Side-chain edits to a nanobody directed at a bacterial peroxiredoxin

The target is a bacterial peroxiredoxin: MNNKLGILVSSDRHIDHLIGITKAAYRAGKKVTIFLTNRAVLLTKNKKFTELEGLCHISLCSLCMESFKVDKPVPIVNEKDFGTQMRNVVIMKECDRYIVL

The starting binder is a nanobody, numbered sequentially along its chain: DVQLVESGGGLVQPGGSLRLSCAASGFTFSDYAMSWFRQAPGKEREFIGAINYNGSRIYYAVSEKGRFTISRDNSKNTLYLQMNSLRPEDTAVYYCAADWGYIPGGPPNFYDYWGQGTLVTVSS

The predicted pose of the binder on its target:
Amino acid sequence: MNNKLGILVSSDRHIDHLIGITKAAYRAGKKVTIFLTNRAVLLTKNKKFTELEGLCHISLCSLCMESFKVDKPVPIVNEKDFGTQMRNVVIMKECDRYIVL
Amino acid sequence: DVQLVESGGGLVQPGGSLRLSCAASGFTFSDYAMSWFRQAPGKEREFIGAINYNGSRIYYAVSEKGRFTISRDNSKNTLYLQMNSLRPEDTAVYYCAADWGYIPGGPPNFYDYWGQGTLVTVSS
């Protein structure tokens, strides 16, 4: 049974919605994969960001990190998961449901 | 195409040891977390342990502490399970599984790829 939910986040304004959706999906038995692009990379510095730990897998746009001057270290996100927009295409292809925030 | 091929299973006496291997191909092994599961006849698939993409973290099921050791060699695209002090209740088909977007504690349906399994029989 493939219950994979992909979430594309392009804004830094929706951290509470992201956390709430992720928690609800995890409790419903869904595998959550998040891709952070554009301003959403700023969310990695939000104090609430660590509430996502253990609930989802997170990838991000490395060029966007440079553009918005977000320094490492980044919590939760593995070095292998600093990627490009192609990472989002793979997420969209592999997930049963895909939403944008 | 993706393959995970377990080997090293067989018949062993109680108290013996076996080393299982899982050879991976068709994907970038060093980007994936790897796990061992087993399934005894008539039972559900049971988590044994997992190792993250670069080997820096290893997770074991509470029930397997002290007897089993998980390792990986990313240069050989191979996952290992060393099993010591084997008992008849360890008799099962042993599976490796791979997951790109690994979430610790995740159930079997979170995994991307599965091997075909290797049978381990511990005769009493």

All structures and outcomes here reflect how a computational model sees the interface, and none comes from an experiment.

1. The first step pairs Y53Q in the binder's CDR2 with G101D in CDR3. Y53 rests against target N78 and K80, while G101 only grazes target K31 and H57. Predicted affinity falls sharply, and the starting design remains the incumbent. The variant cannot be placed reliably on the target. Either the lost ring or the added charge and bulk could be responsible.

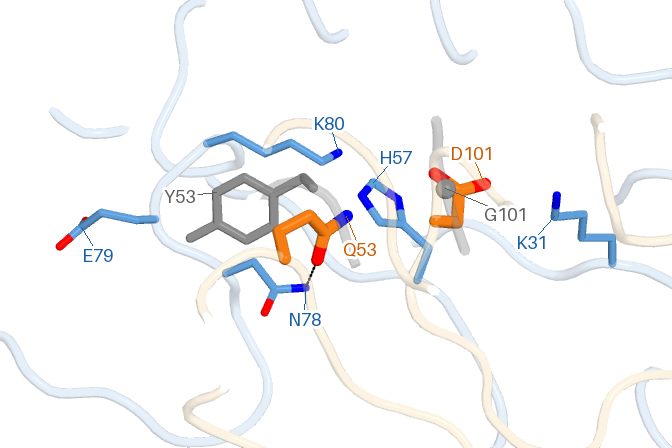
Y53Q and G101D near target K31, H57, N78 and K80, with old side chains in gray, new ones in orange and target residues in blue. Here and below, any dashes link polar atoms that lie close in one sampled model; only those that persist from model to model count as bonds in the text.

2. Y102F and N109Y both alter CDR3, where Y102 lightly touches target H57 and N109 brushes target M1 and G29. Predicted affinity rises, and both edits enter the incumbent. F102 makes only glancing contact with target C56, but Y109 packs against target N3 and G29 and hydrogen-bonds to the G29 backbone. Elsewhere, binder N52 and W100 gain hydrogen bonds to target N78 and D81, respectively. Binder R57 gains a salt bridge to target E53, while binder D112 loses one to target K4. The longer reach of Y109 is a plausible cause, although this step cannot separate the two edits.

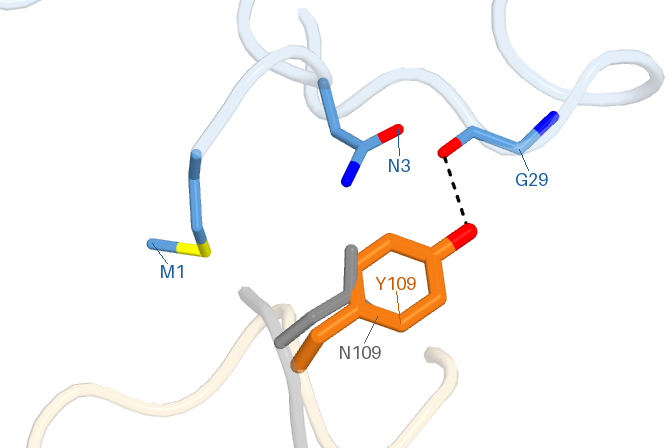
N109Y beside target M1, N3 and G29.

3. I103L changes a CDR3 residue that lies against target K31, L55 and C56. The result is a large fall in predicted affinity, so I103 stays. No dependable binding mode emerges. Leucine matches isoleucine in size and hydrophobicity but branches one carbon farther out, which suggests that shape matters here.

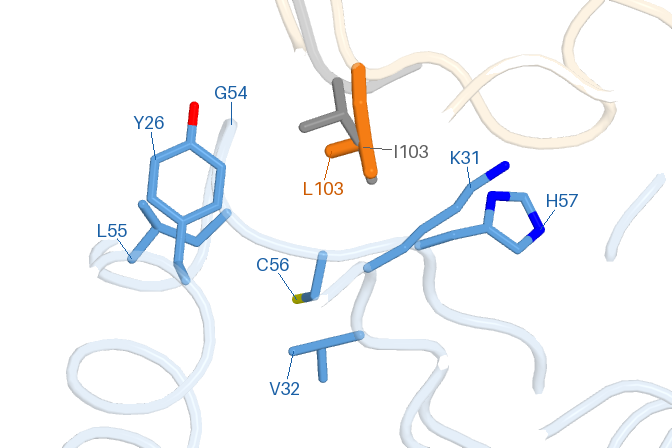
I103L with target K31, L55, C56 and their neighbours.

4. Y109L replaces the tyrosine that contacts target N3 and bonds to the G29 backbone. Predicted affinity falls, and the incumbent keeps Y109. Leucine only skims N3, and binder W100 loses its contact with target H57. A shorter side chain without a hydroxyl probably cannot supply both packing and a hydrogen bond, consistent with a role for Y109 in step 2.

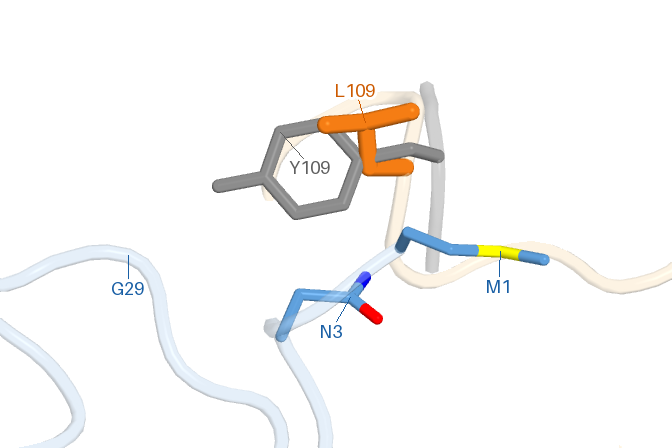
Y109L beside target M1, N3 and G29.

5. R57Y in CDR2 is combined with D99N in CDR3. R57 forms a salt bridge with target E53 and a hydrogen bond with target N78, while D99 pairs with target K31. Predicted affinity falls steeply, and neither edit is kept. The model finds no convincing arrangement for the complex. Each edit removes a charge that complements the target, a likely cost, though their shares are unknown.

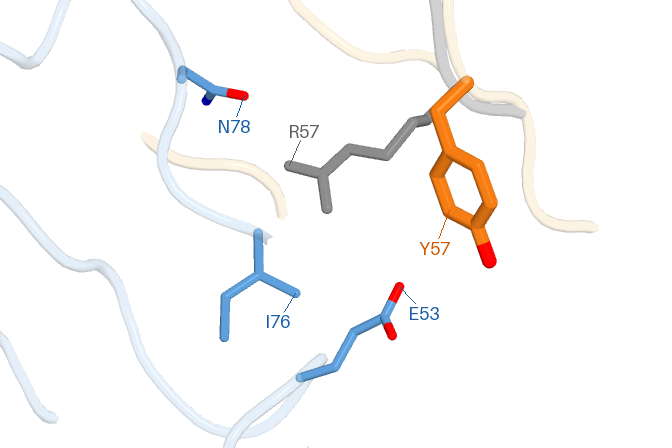
R57Y, overlaid on the incumbent's pose, near target E53, I76 and N78.

6. I103P puts proline in place of the isoleucine that meets target K31, L55 and C56. Predicted affinity falls far below that of the incumbent, which stands. The variant's position is too uncertain to assign contacts. Proline restricts the backbone and lacks isoleucine's projecting branches, so it may disturb both the loop and its packing.

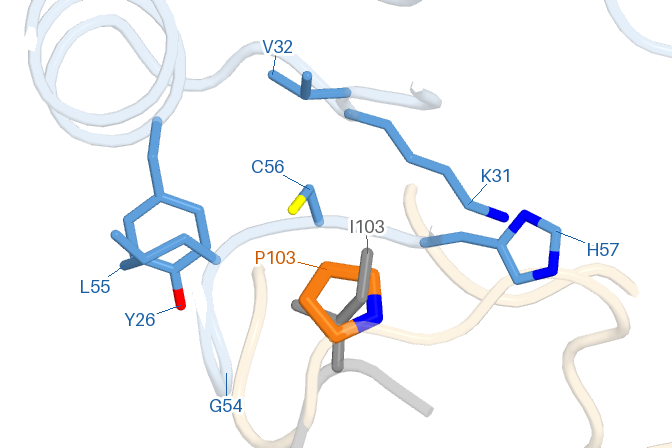
I103P with target K31, L55, C56 and nearby residues.

7. Y53F removes the hydroxyl from the ring lying on target N78 and K80, while I103L alters the contact with target K31, L55 and C56. The pair brings a large fall in predicted affinity and is discarded. No trustworthy pose results. Since I103L alone does the same, little can be learned about the hydroxyl.

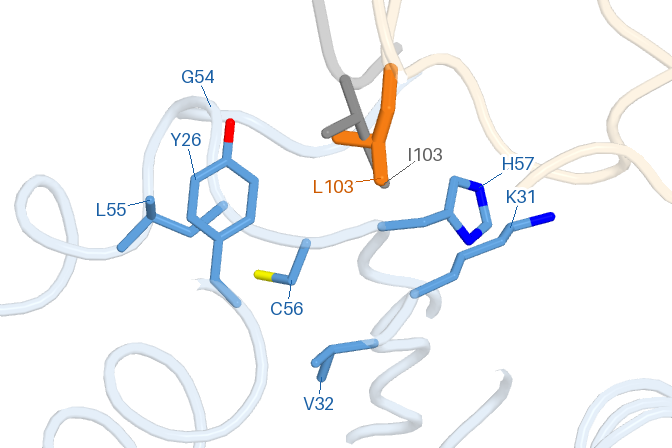
I103L amid target Y26, K31, L55 and C56.

8. Y53L and D99N change the ring against target N78 and K80 and the acid paired with target K31. Predicted affinity falls heavily, leaving the incumbent as it is. The binder has no well-defined placement. D99N also appears in step 5, which casts suspicion on the lost salt bridge, but neither step isolates it.

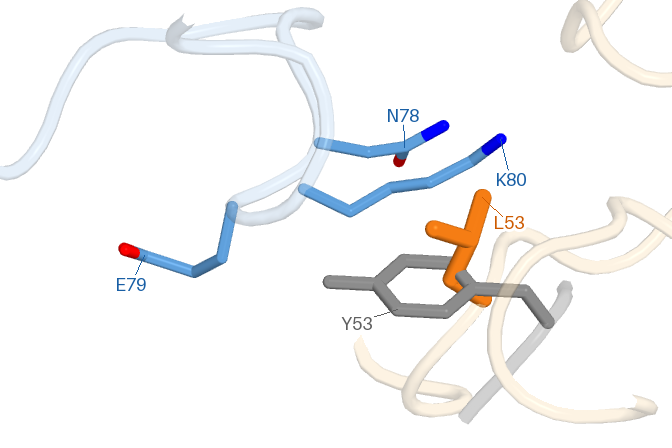
Y53L next to target N78, E79 and K80.

9. I103F brings an aromatic ring to the position facing target K31, L55 and C56. The fall in predicted affinity is large, and isoleucine is retained. F103 nevertheless keeps those partners and adds target H57. Binder D31 gains packing with target K80, and binder Y53 a hydrogen bond to the target E79 backbone, while binder N52 loses its bond to target N78. These contacts do not explain the outcome, though a need for isoleucine's particular shape would fit the leucine, proline and phenylalanine results alike.

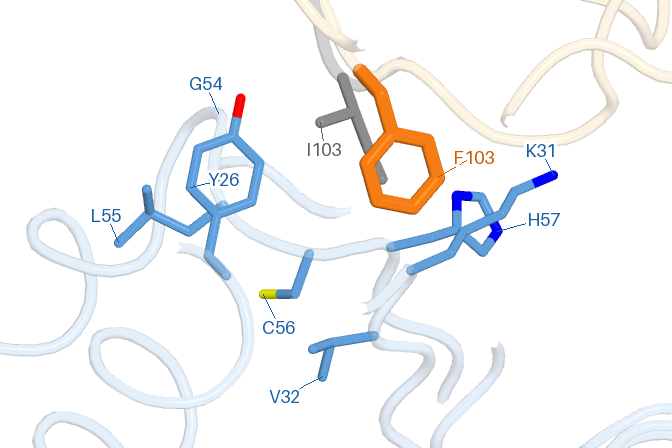
I103F with target K31, L55, C56 and H57.

10. D99Y exchanges the aspartate that pairs with target K31 for tyrosine. Predicted affinity falls sharply, so D99 remains. The complex cannot be modelled with confidence. A neutral ring cannot replace the salt bridge and may also crowd the site, so charge and size are both possible causes.

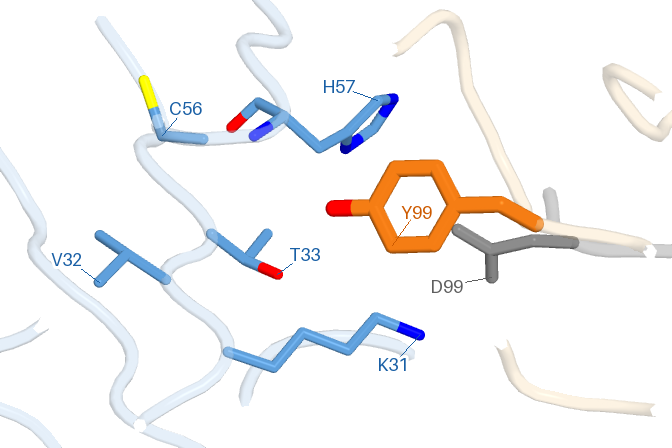
D99Y near target K31, V32, T33, C56 and H57.

11. N52R in CDR2 accompanies F110L in CDR3. N52 hydrogen-bonds to target N78, and F110 lies across target Y26, G29, K30 and K31, with a backbone hydrogen bond to K31. Together the edits cause a steep fall in predicted affinity, and both are dropped. With no reliable pose, the cause could be the long, charged arginine, the missing ring or both.

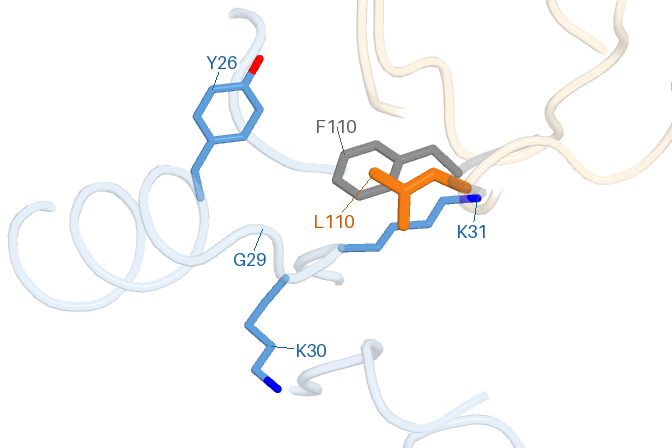
F110L, superimposed on the incumbent's pose, with target Y26, G29, K30 and K31.

12. F110L is now made alone, replacing the ring that covers target Y26 and G29 through K31. Again predicted affinity falls by a wide margin, and F110 stays. The binder finds no settled position, so this edit is damaging even without N52R. A flat ring probably covers the target's backbone and lysine stems better than branched leucine can.

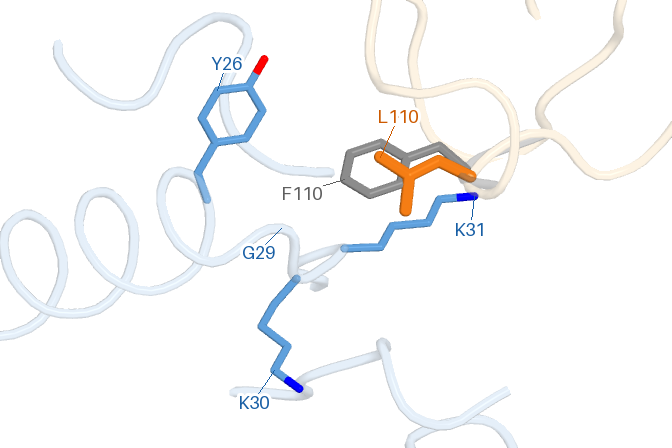
F110L alone, laid onto the incumbent's pose, beside target Y26, G29, K30 and K31.

13. F110W enlarges the ring on that same patch of target Y26, G29, K30 and K31. Predicted affinity falls, though less than with leucine, and the edit is not adopted. W110 preserves the phenylalanine's contacts and adds a hydrogen bond to the target G29 backbone, while binder W100 loses contact with target H57. The contacts give no clear reason for the fall, but the site may suit an aromatic ring and accommodate the larger one less easily.

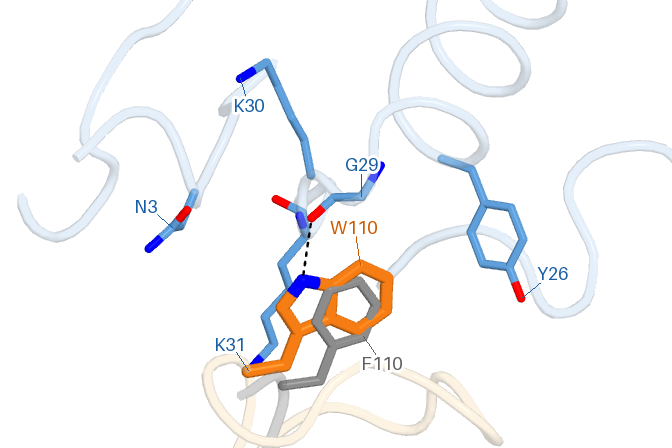
F110W with target N3, Y26, G29, K30 and K31.

14. I103L and F110W together alter the residue against target K31, L55 and C56 and the ring over target Y26 and G29 through K31. A large fall in predicted affinity follows, and the incumbent is unchanged. No credible pose is obtained. Each edit is unfavorable alone, and nothing suggests that one compensates for the other.

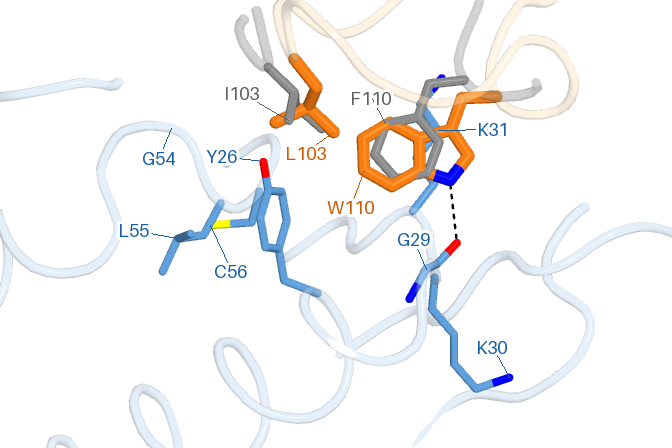
F110W and I103L near target Y26, G29, K31, L55 and C56.

15. W100E places an acid in CDR3 where tryptophan packs against target H57 and R87, hydrogen-bonds to target D81 and makes a backbone hydrogen bond with target K80. Predicted affinity rises, and the variant becomes the incumbent. E100 lies against K80 and forms a salt bridge with it, while binder P104 gains contact with target G54. Pairing with the lysine, perhaps helped by a shift in the loop, appears to outweigh the tryptophan's broader contacts.

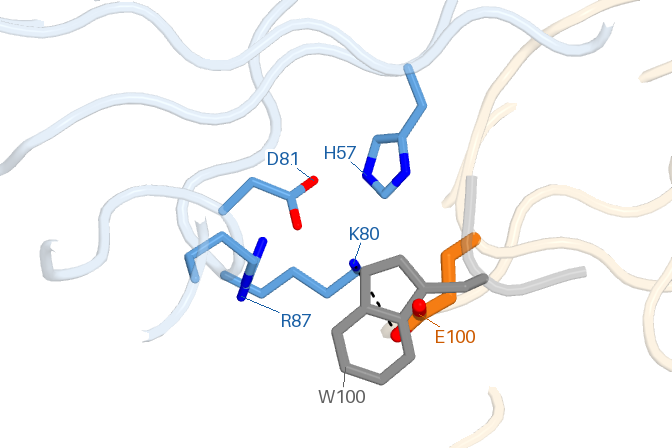
W100E among target H57, K80, D81 and R87.

16. E100R reverses the charge paired with target K80, and I103L changes the residue now resting on target Y26, L55 and C56. Predicted affinity falls greatly, and neither edit is carried forward. The model cannot place this variant with confidence. Repulsion between arginine and K80 is plausible, but the earlier effect of I103L could by itself account for the result.

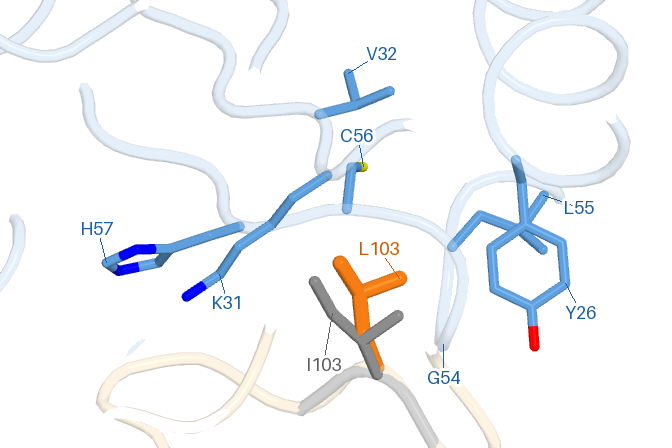
I103L, overlaid on the incumbent's pose, near target Y26, L55 and C56.

The best design overall is that of step 15, which carries W100E, Y102F and N109Y: DVQLVESGGGLVQPGGSLRLSCAASGFTFSDYAMSWFRQAPGKEREFIGAINYNGSRIYYAVSEKGRFTISRDNSKNTLYLQMNSLRPEDTAVYYCAADEGFIPGGPPYFYDYWGQGTLVTVSS

Its predicted affinity is higher than that of the starting design, and its interface is modelled with moderate confidence.

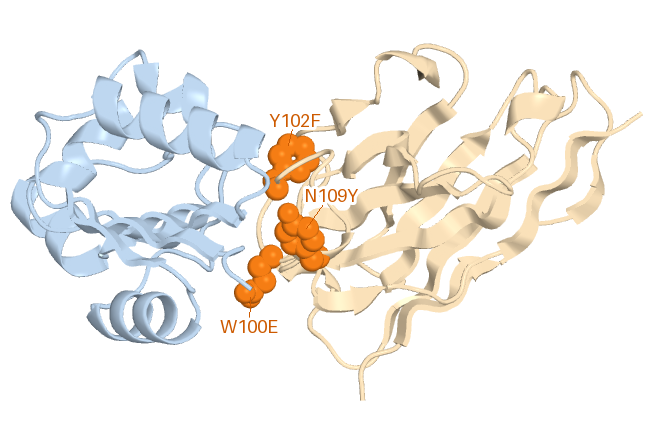
The final complex, with the target in pale blue, the binder in pale orange and side chains that differ from the start as orange spheres.

Against this target, the predictions favor a CDR3 that combines closely fitted packing with acids facing lysines. Position 103 favors isoleucine against target Y26, L55 and C56. Position 110 favors phenylalanine over target Y26 and G29 through K31, and position 109 a tyrosine that reaches target N3 and the G29 backbone. Binder D99 and E100 supply the negative charges for target K31 and K80, while binder P104 meets target Y26 and G54. Outside CDR3, binder D31 contacts target K80, binder Y53 rests on target N78, and binder R57 pairs with target E53, although no step tests these residues singly.

The predictions disfavor leucine, proline or phenylalanine at 103, leucine at 109 or 110, tyrosine at 99 and, less severely than leucine, tryptophan at 110. Every variant that edits away the charge of a salt-bridging residue also has lower predicted affinity, though most carry a second edit. Enlarging a side chain for extra contacts is no sure gain, since at both 103 and 110 the bulkier residue adds an interaction and predicted affinity still falls.